# Designing a minibinder against a barstar domain protein

The target is a barstar (barnase inhibitor) domain-containing protein from Micromonosporaceae.

Target sequence: MNDWWGSTDGLTVCSHSALVQVGMVLPVQGRMVVARLDGARMPDDSHVFYEFADALLVPRYFGWNWDALSDCLRDLNWLPAEQYLVVVENAARLLSDNLADRHTLFRMLDRAVRHWASSLGKKPVAFKVLLVCDDDQASPLRQEIANSIGPQAR

Starting minibinder: DIVRYLYWDDDIDPERLEKVIEKAVEKMREKGIDAEALLVMQLSPNVFLVVLRDEKGNFYVAGIELPN

All structures and outcomes here are computed predictions, and none has been tested experimentally.

## F59I

At first pass, F59I seems neutral for predicted binding. In the binder's fourth strand, isoleucine keeps phenylalanine's packing against target Leu26 and Met32 and its backbone hydrogen bond to Leu26, so an aromatic ring appears optional. The starting design remains the template, the best design so far, on which each variant is built.

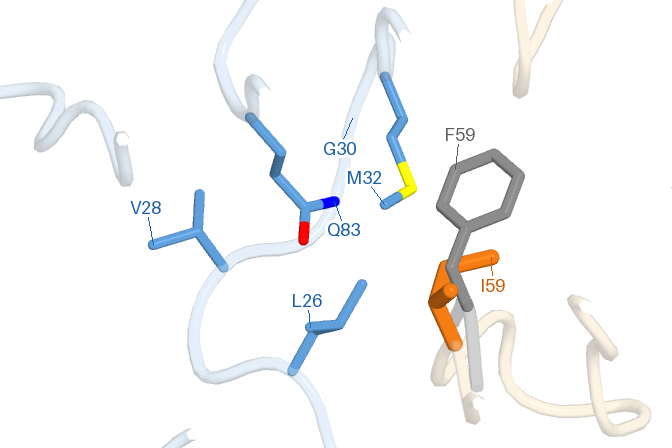
F59I near target Leu26 and Met32, with the old side chain gray, the new one orange and target residues blue. Each close-up shows one of several predicted models, with close polar atoms joined by dashes; only those that persist from model to model count as bonds in the text.

## L43I+V47I+G63N

Predicted affinity falls sharply with L43I+V47I+G63N, and the template stays. Binder Leu43 originally rests against target Val132, and Val47 against target His16 and Leu19, while Gly63 grazes target Leu19 and Val20. The variant cannot be placed reliably on the target. Crowding is plausible, but no single substitution can be blamed.

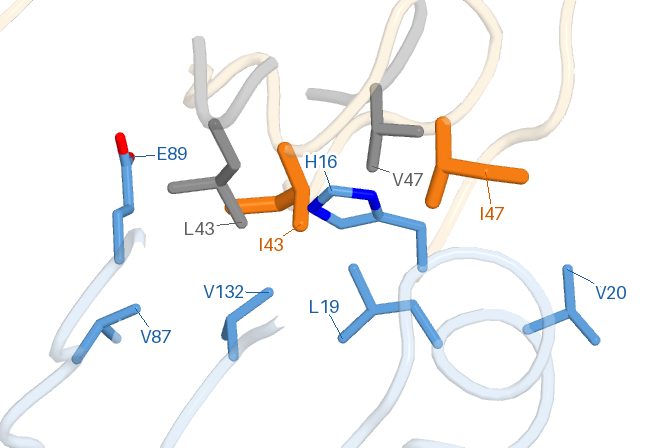
L43I and V47I with target His16, Leu19 and Val132.

## D9F+K31R+Q42R

The predicted consequence of D9F+K31R+Q42R is preserved binding. Target Arg36 loses a salt bridge from binder Asp9, a backbone hydrogen bond from Gln42 and its contacts with Tyr7. Binder position 31 still only brushes target Gly23. These links to Arg36 appear dispensable in this template, which is kept.

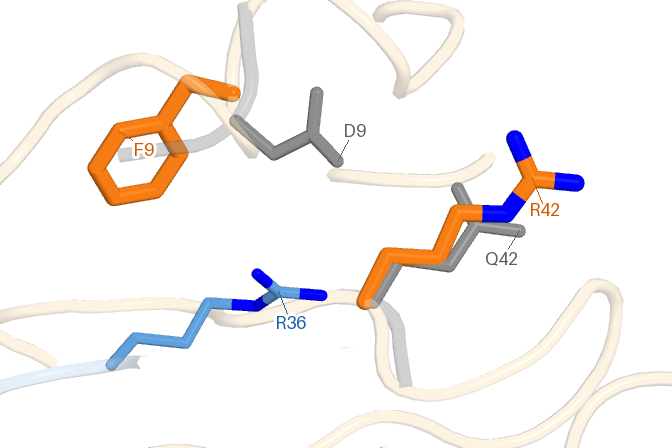
Q42R and D9F around target Arg36.

## K27Q+N58I+Y60E

Taken as a set, K27Q+N58I+Y60E appears to disfavor modelled binding and is dropped. In the template, binder Lys27 hydrogen-bonds to the backbone of target Val20, Asn58 skims target Gln29, and Tyr60 lies against target Val25. A charged glutamate may suit that valine poorly, though the variant yields no dependable structure to check.

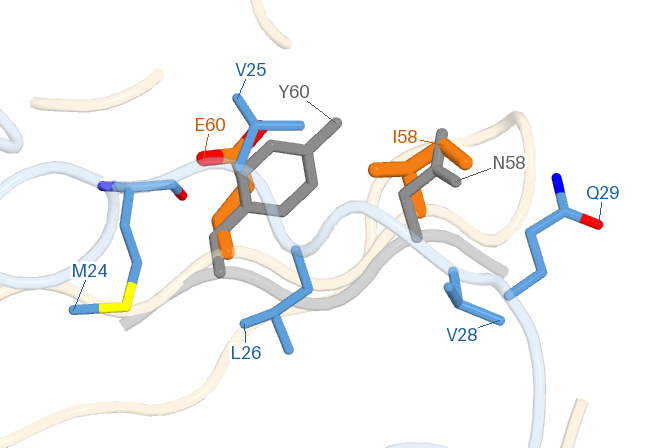
N58I and Y60E beside target Val25 and Gln29.

## D9G

Set against the template, D9G matches it in predicted binding and is not adopted. Glycine removes the loop's salt bridge to target Arg36, again suggesting it is expendable. Other shifts may offset one another: binder Trp8 gains packing against target Val34 and Arg36, while binder Arg4 lets go of target Met32 and Val33.

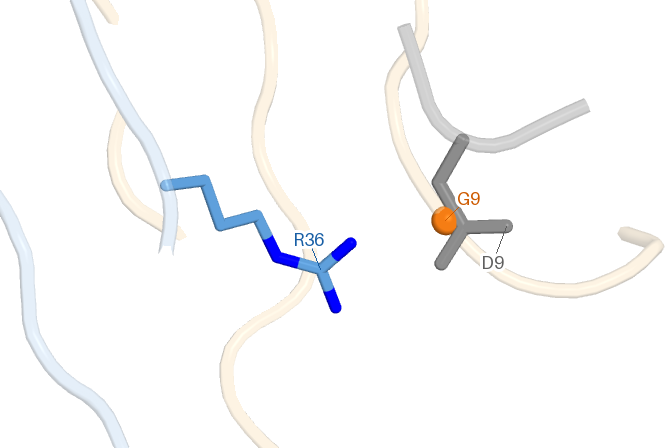
D9G next to target Arg36.

## D1T+M41Y+V61A

The binder receives D1T+M41Y+V61A, and predicted binding declines. Beforehand, binder Met41 sits against target Val34 and Val87, Val61 shares a backbone hydrogen bond with target Met24, and Asp1 hardly reaches target Gly30. A rigid tyrosine might fit between the valines less easily than flexible methionine, but the variant's placement is too uncertain to tell. The template stands.

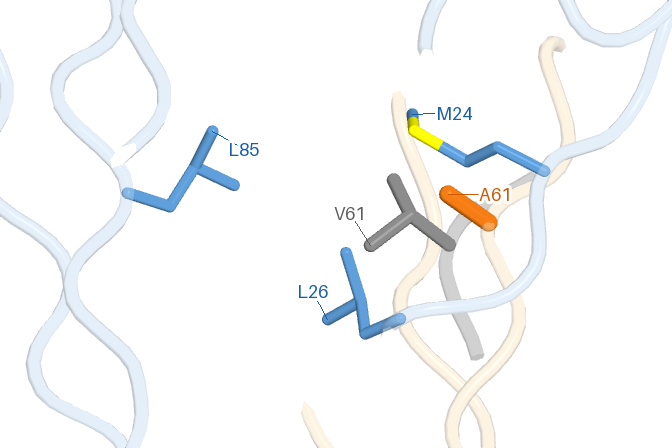
V61A among target Met24, Leu26 and Leu85.

## R4F

On a quick look, R4F seems to help predicted binding. This position in the binder's first strand keeps its backbone hydrogen bond to target Met32 and its packing against Val33, and phenylalanine adds packing against target Arg31.

The likely explanation is that a neutral ring can cover both the valine and the arginine's hydrocarbon stem without bringing positive charges together. Although binder Tyr7 loses its hydrogen bond to target Arg36, this variant becomes the template.

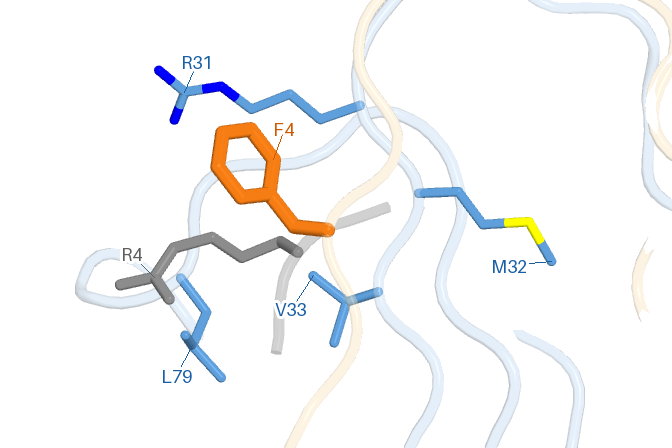
R4F with target Arg31, Met32 and Val33.

## V3I+Y5R+W8K

Predicted affinity goes up with V3I+Y5R+W8K. Where binder Val3 only grazed target Met32, the longer isoleucine packs against both Met32 and Val34. Binder Arg5 largely gives up tyrosine's contact with target Val34, and Lys8 loses tryptophan's with target Arg36, but binder Leu6 and Tyr7 now settle against Val34.

Better coverage of the target's hydrophobic strand may explain the gain, though the individual contributions are unresolved. All three substitutions enter the template.

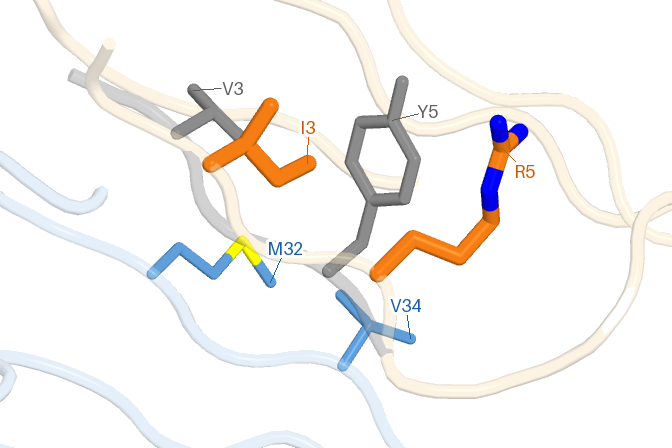
V3I and Y5R alongside target Met32 and Val34.

## K31R

K31R leaves predicted binding intact. Lysine at this position in the binder's helix has no steady partner, and arginine scarcely reaches target Asn2. Keeping the same charge at the edge of the interface probably changes little, and the template is retained.

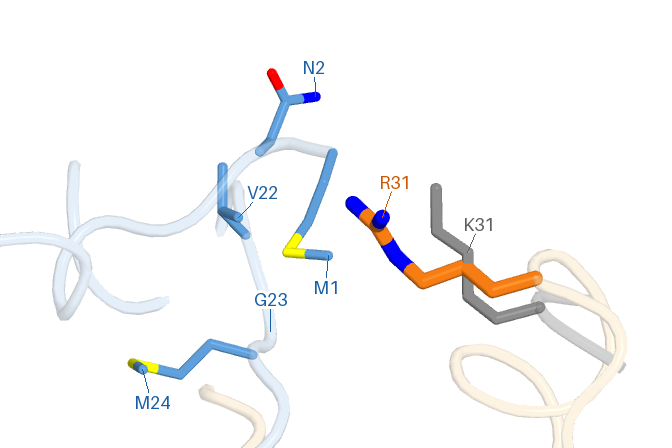
K31R near target Asn2 and Gly23.

## I2L+L6S+Y7K

Taken together, I2L+L6S+Y7K appears to favor modelled binding strongly. Binder Lys7 exchanges tyrosine's packing against target Val34 and Arg36 for salt bridges to Glu51 and Asp54 on a target helix, despite the like charge of target Arg41 nearby. Binder Ser6 touches target Arg36, giving up leucine's hydrophobic contacts and backbone bond to target Val34. Binder position 2 trades its backbone bond with target Met32 for packing against it.

The first strand also appears to slide. Binder Asp1 and Ile3 now pair with the backbone of target Met32, Phe4 releases its backbone bonds, and Asp1 gains a salt bridge to target Arg31. The new alignment and charge pairing plausibly work together, so the credit belongs to the whole set, which is carried forward.

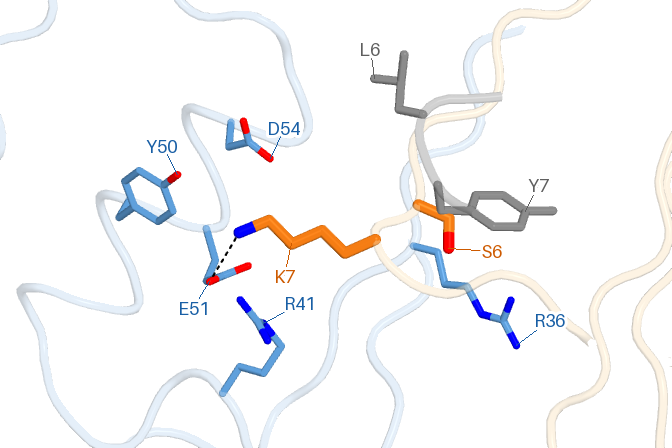
L6S and Y7K with target Arg36, Arg41, Glu51 and Asp54, the old binder overlaid on the new pose.

## L39F

In predicted binding, L39F underperforms the template and is discarded. Both side chains reach target Val34 from the binder's second strand, but with phenylalanine present, binder Met41 loses its own contact with that valine. The ring may displace its neighbor, a cost that a new hydrogen bond from binder Asn58 to target Gln29 apparently cannot repay.

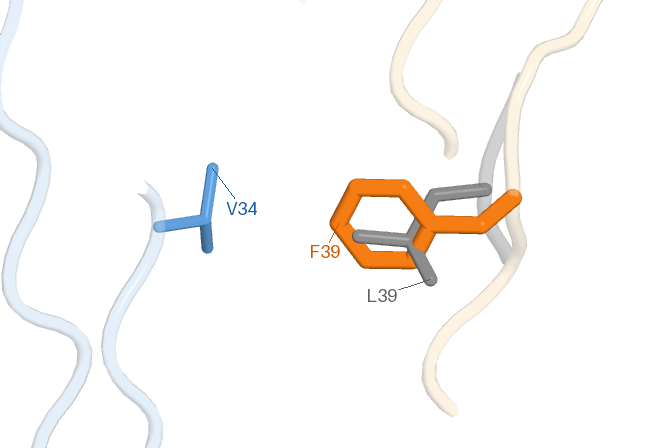
L39F beside target Val34.

## S6Y+F59Y+G63W

The binder takes on S6Y+F59Y+G63W, and the computed outcome is a steep decline in binding. In the template, which is kept, binder Ser6 meets target Arg36, Phe59 meets target Met32, and Gly63 lightly touches target Leu19 and Val20. No trustworthy arrangement emerges for the variant. Both variants that replace Gly63 fare very poorly, hinting at limited room there, but each carries other substitutions.

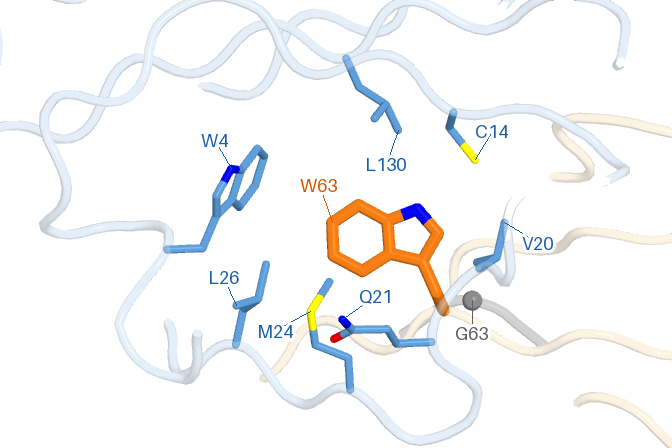
G63W among target Val20, Met24, Leu26 and Leu130.

## F59Y

Checked alone, F59Y seems neutral for predicted binding and is not retained. Tyrosine lies against target Met32 as phenylalanine does, so the added hydroxyl appears tolerated. The preceding decline therefore more likely involves S6Y, G63W or the combination.

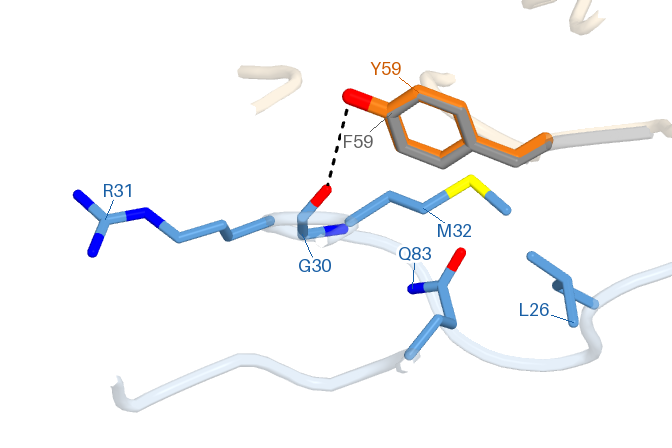
F59Y near target Leu26, Met32 and Gln83.

## I3W+L43Y+V61A

Expected affinity drops far below the template's with I3W+L43Y+V61A, so the set is rejected. Binder Trp3 keeps isoleucine's contacts and adds target Leu57. Binder Tyr43 adds target Val87 but loses a backbone hydrogen bond to His16, while binder Ala61 gains one with target Gly23. Elsewhere, binder Arg5 loses its hydrogen bond to target Ala55, and Ser44 leaves target His16. These mixed changes do not explain so large a drop.

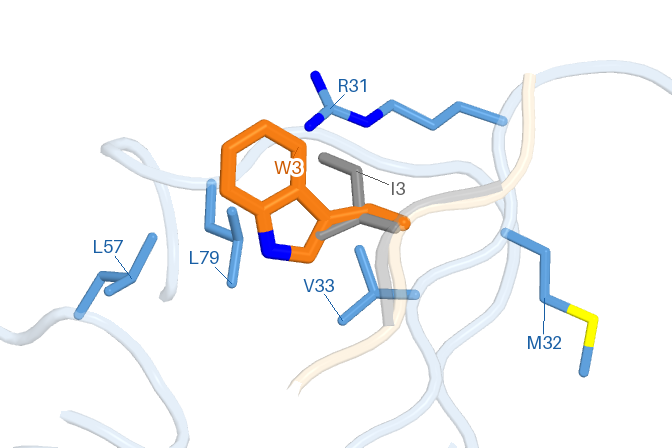
I3W with target Arg31, Val33 and Leu57.

## F4Y

The modelled result of F4Y is essentially unchanged binding. The ring still rests against target Val34 and Arg36, and tyrosine adds a hydrogen bond to Arg36, while binder Arg5 loses packing against target Ala35. A new hydrogen bond often just replaces one to water, which may apply here. The template keeps Phe4.

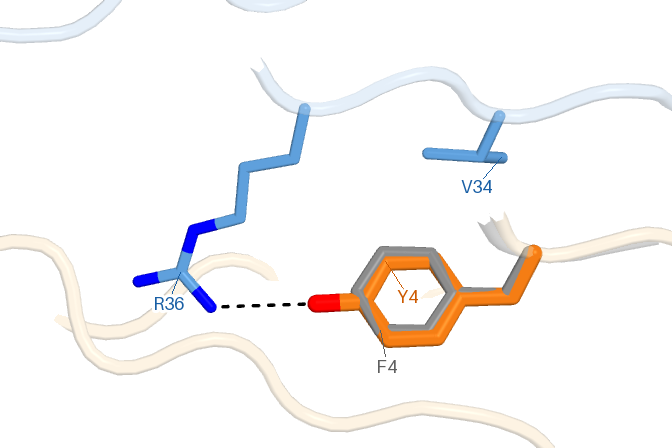
F4Y beside target Val34 and Arg36.

## K31R+S44K+V51I

As a group, K31R+S44K+V51I appears neutral for computed binding. Binder Lys44 stays against target His16 and adds a salt bridge to Asp134, Ile51 firms up valine's faint contact with target Met32 and Val34, and Arg31 merely brushes target Met1. Lost backbone hydrogen bonds, from binder Gln42 to target Arg36 and binder Leu43 to target His16, may cancel those gains. The template is unchanged.

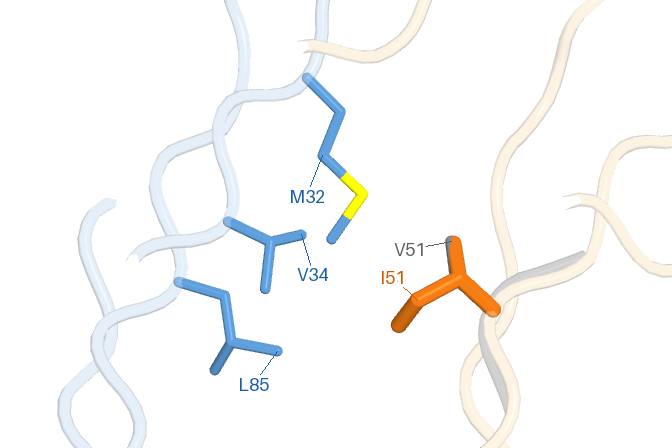
V51I with target Met32, Val34 and Leu85.

## S44K

Compared with the template, S44K comes out level in predicted binding and is left out. Lysine contacts target His16, as serine does, but forms no salt bridge this time. Binder Leu43 again loses its backbone hydrogen bond to His16, suggesting that the longer side chain nudges its neighbor.

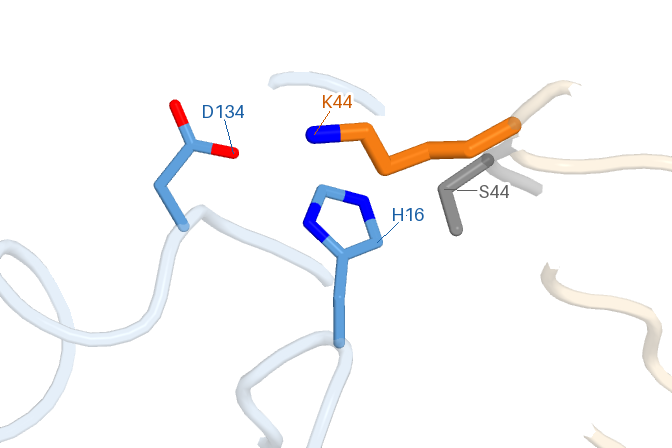
S44K near target His16 and Asp134.

## The final design

The best design combines R4F, V3I+Y5R+W8K and I2L+L6S+Y7K. It is predicted to bind far better than the starting design, with a confidently modelled interface.

Final sequence: DLIFRSKKDDDIDPERLEKVIEKAVEKMREKGIDAEALLVMQLSPNVFLVVLRDEKGNFYVAGIELPN

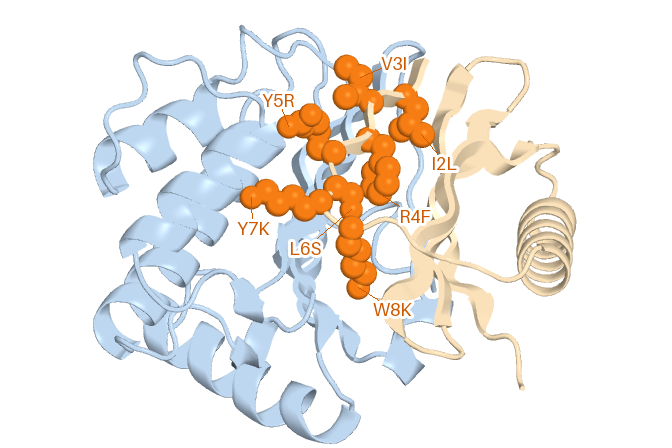
The final complex, with the target pale blue, the binder pale orange and side chains that differ from the start as orange spheres.

## What this target wants from a binder

The predictions favor a first strand that pairs backbone to backbone with the target from Gly30 to Arg36, through binder positions 1, 3 and 5. Hydrophobic side chains reinforce it: binder Leu2 covers target Met32, Ile3 covers target Arg31 and Val33, and either phenylalanine or tyrosine at position 4 covers target Val34 and Arg36.

Complementary charges surround that strand in the favored model. Binder Arg5 and Lys7 engage target Asp54, with Lys7 also reaching Glu51, and binder Lys8 pairs with target Glu89. Binder Asp1 and Asp10 meet target Arg31 and Arg36, respectively.

Across the rest of the sheet, the predictions favor keeping medium-sized hydrophobic residues: binder Leu39 and Met41 against target Val34, and binder Leu43 and Val47 around target Leu19. Binder Tyr60 covers target Val25, while position 59 tolerates isoleucine or tyrosine against target Met32.

The clearest thing to avoid is phenylalanine at binder position 39. Replacing Gly63, putting large aromatics at 3, 6, 41 or 43, charging position 60 and shrinking Val61 are also suspect, although that evidence comes only from combined substitutions.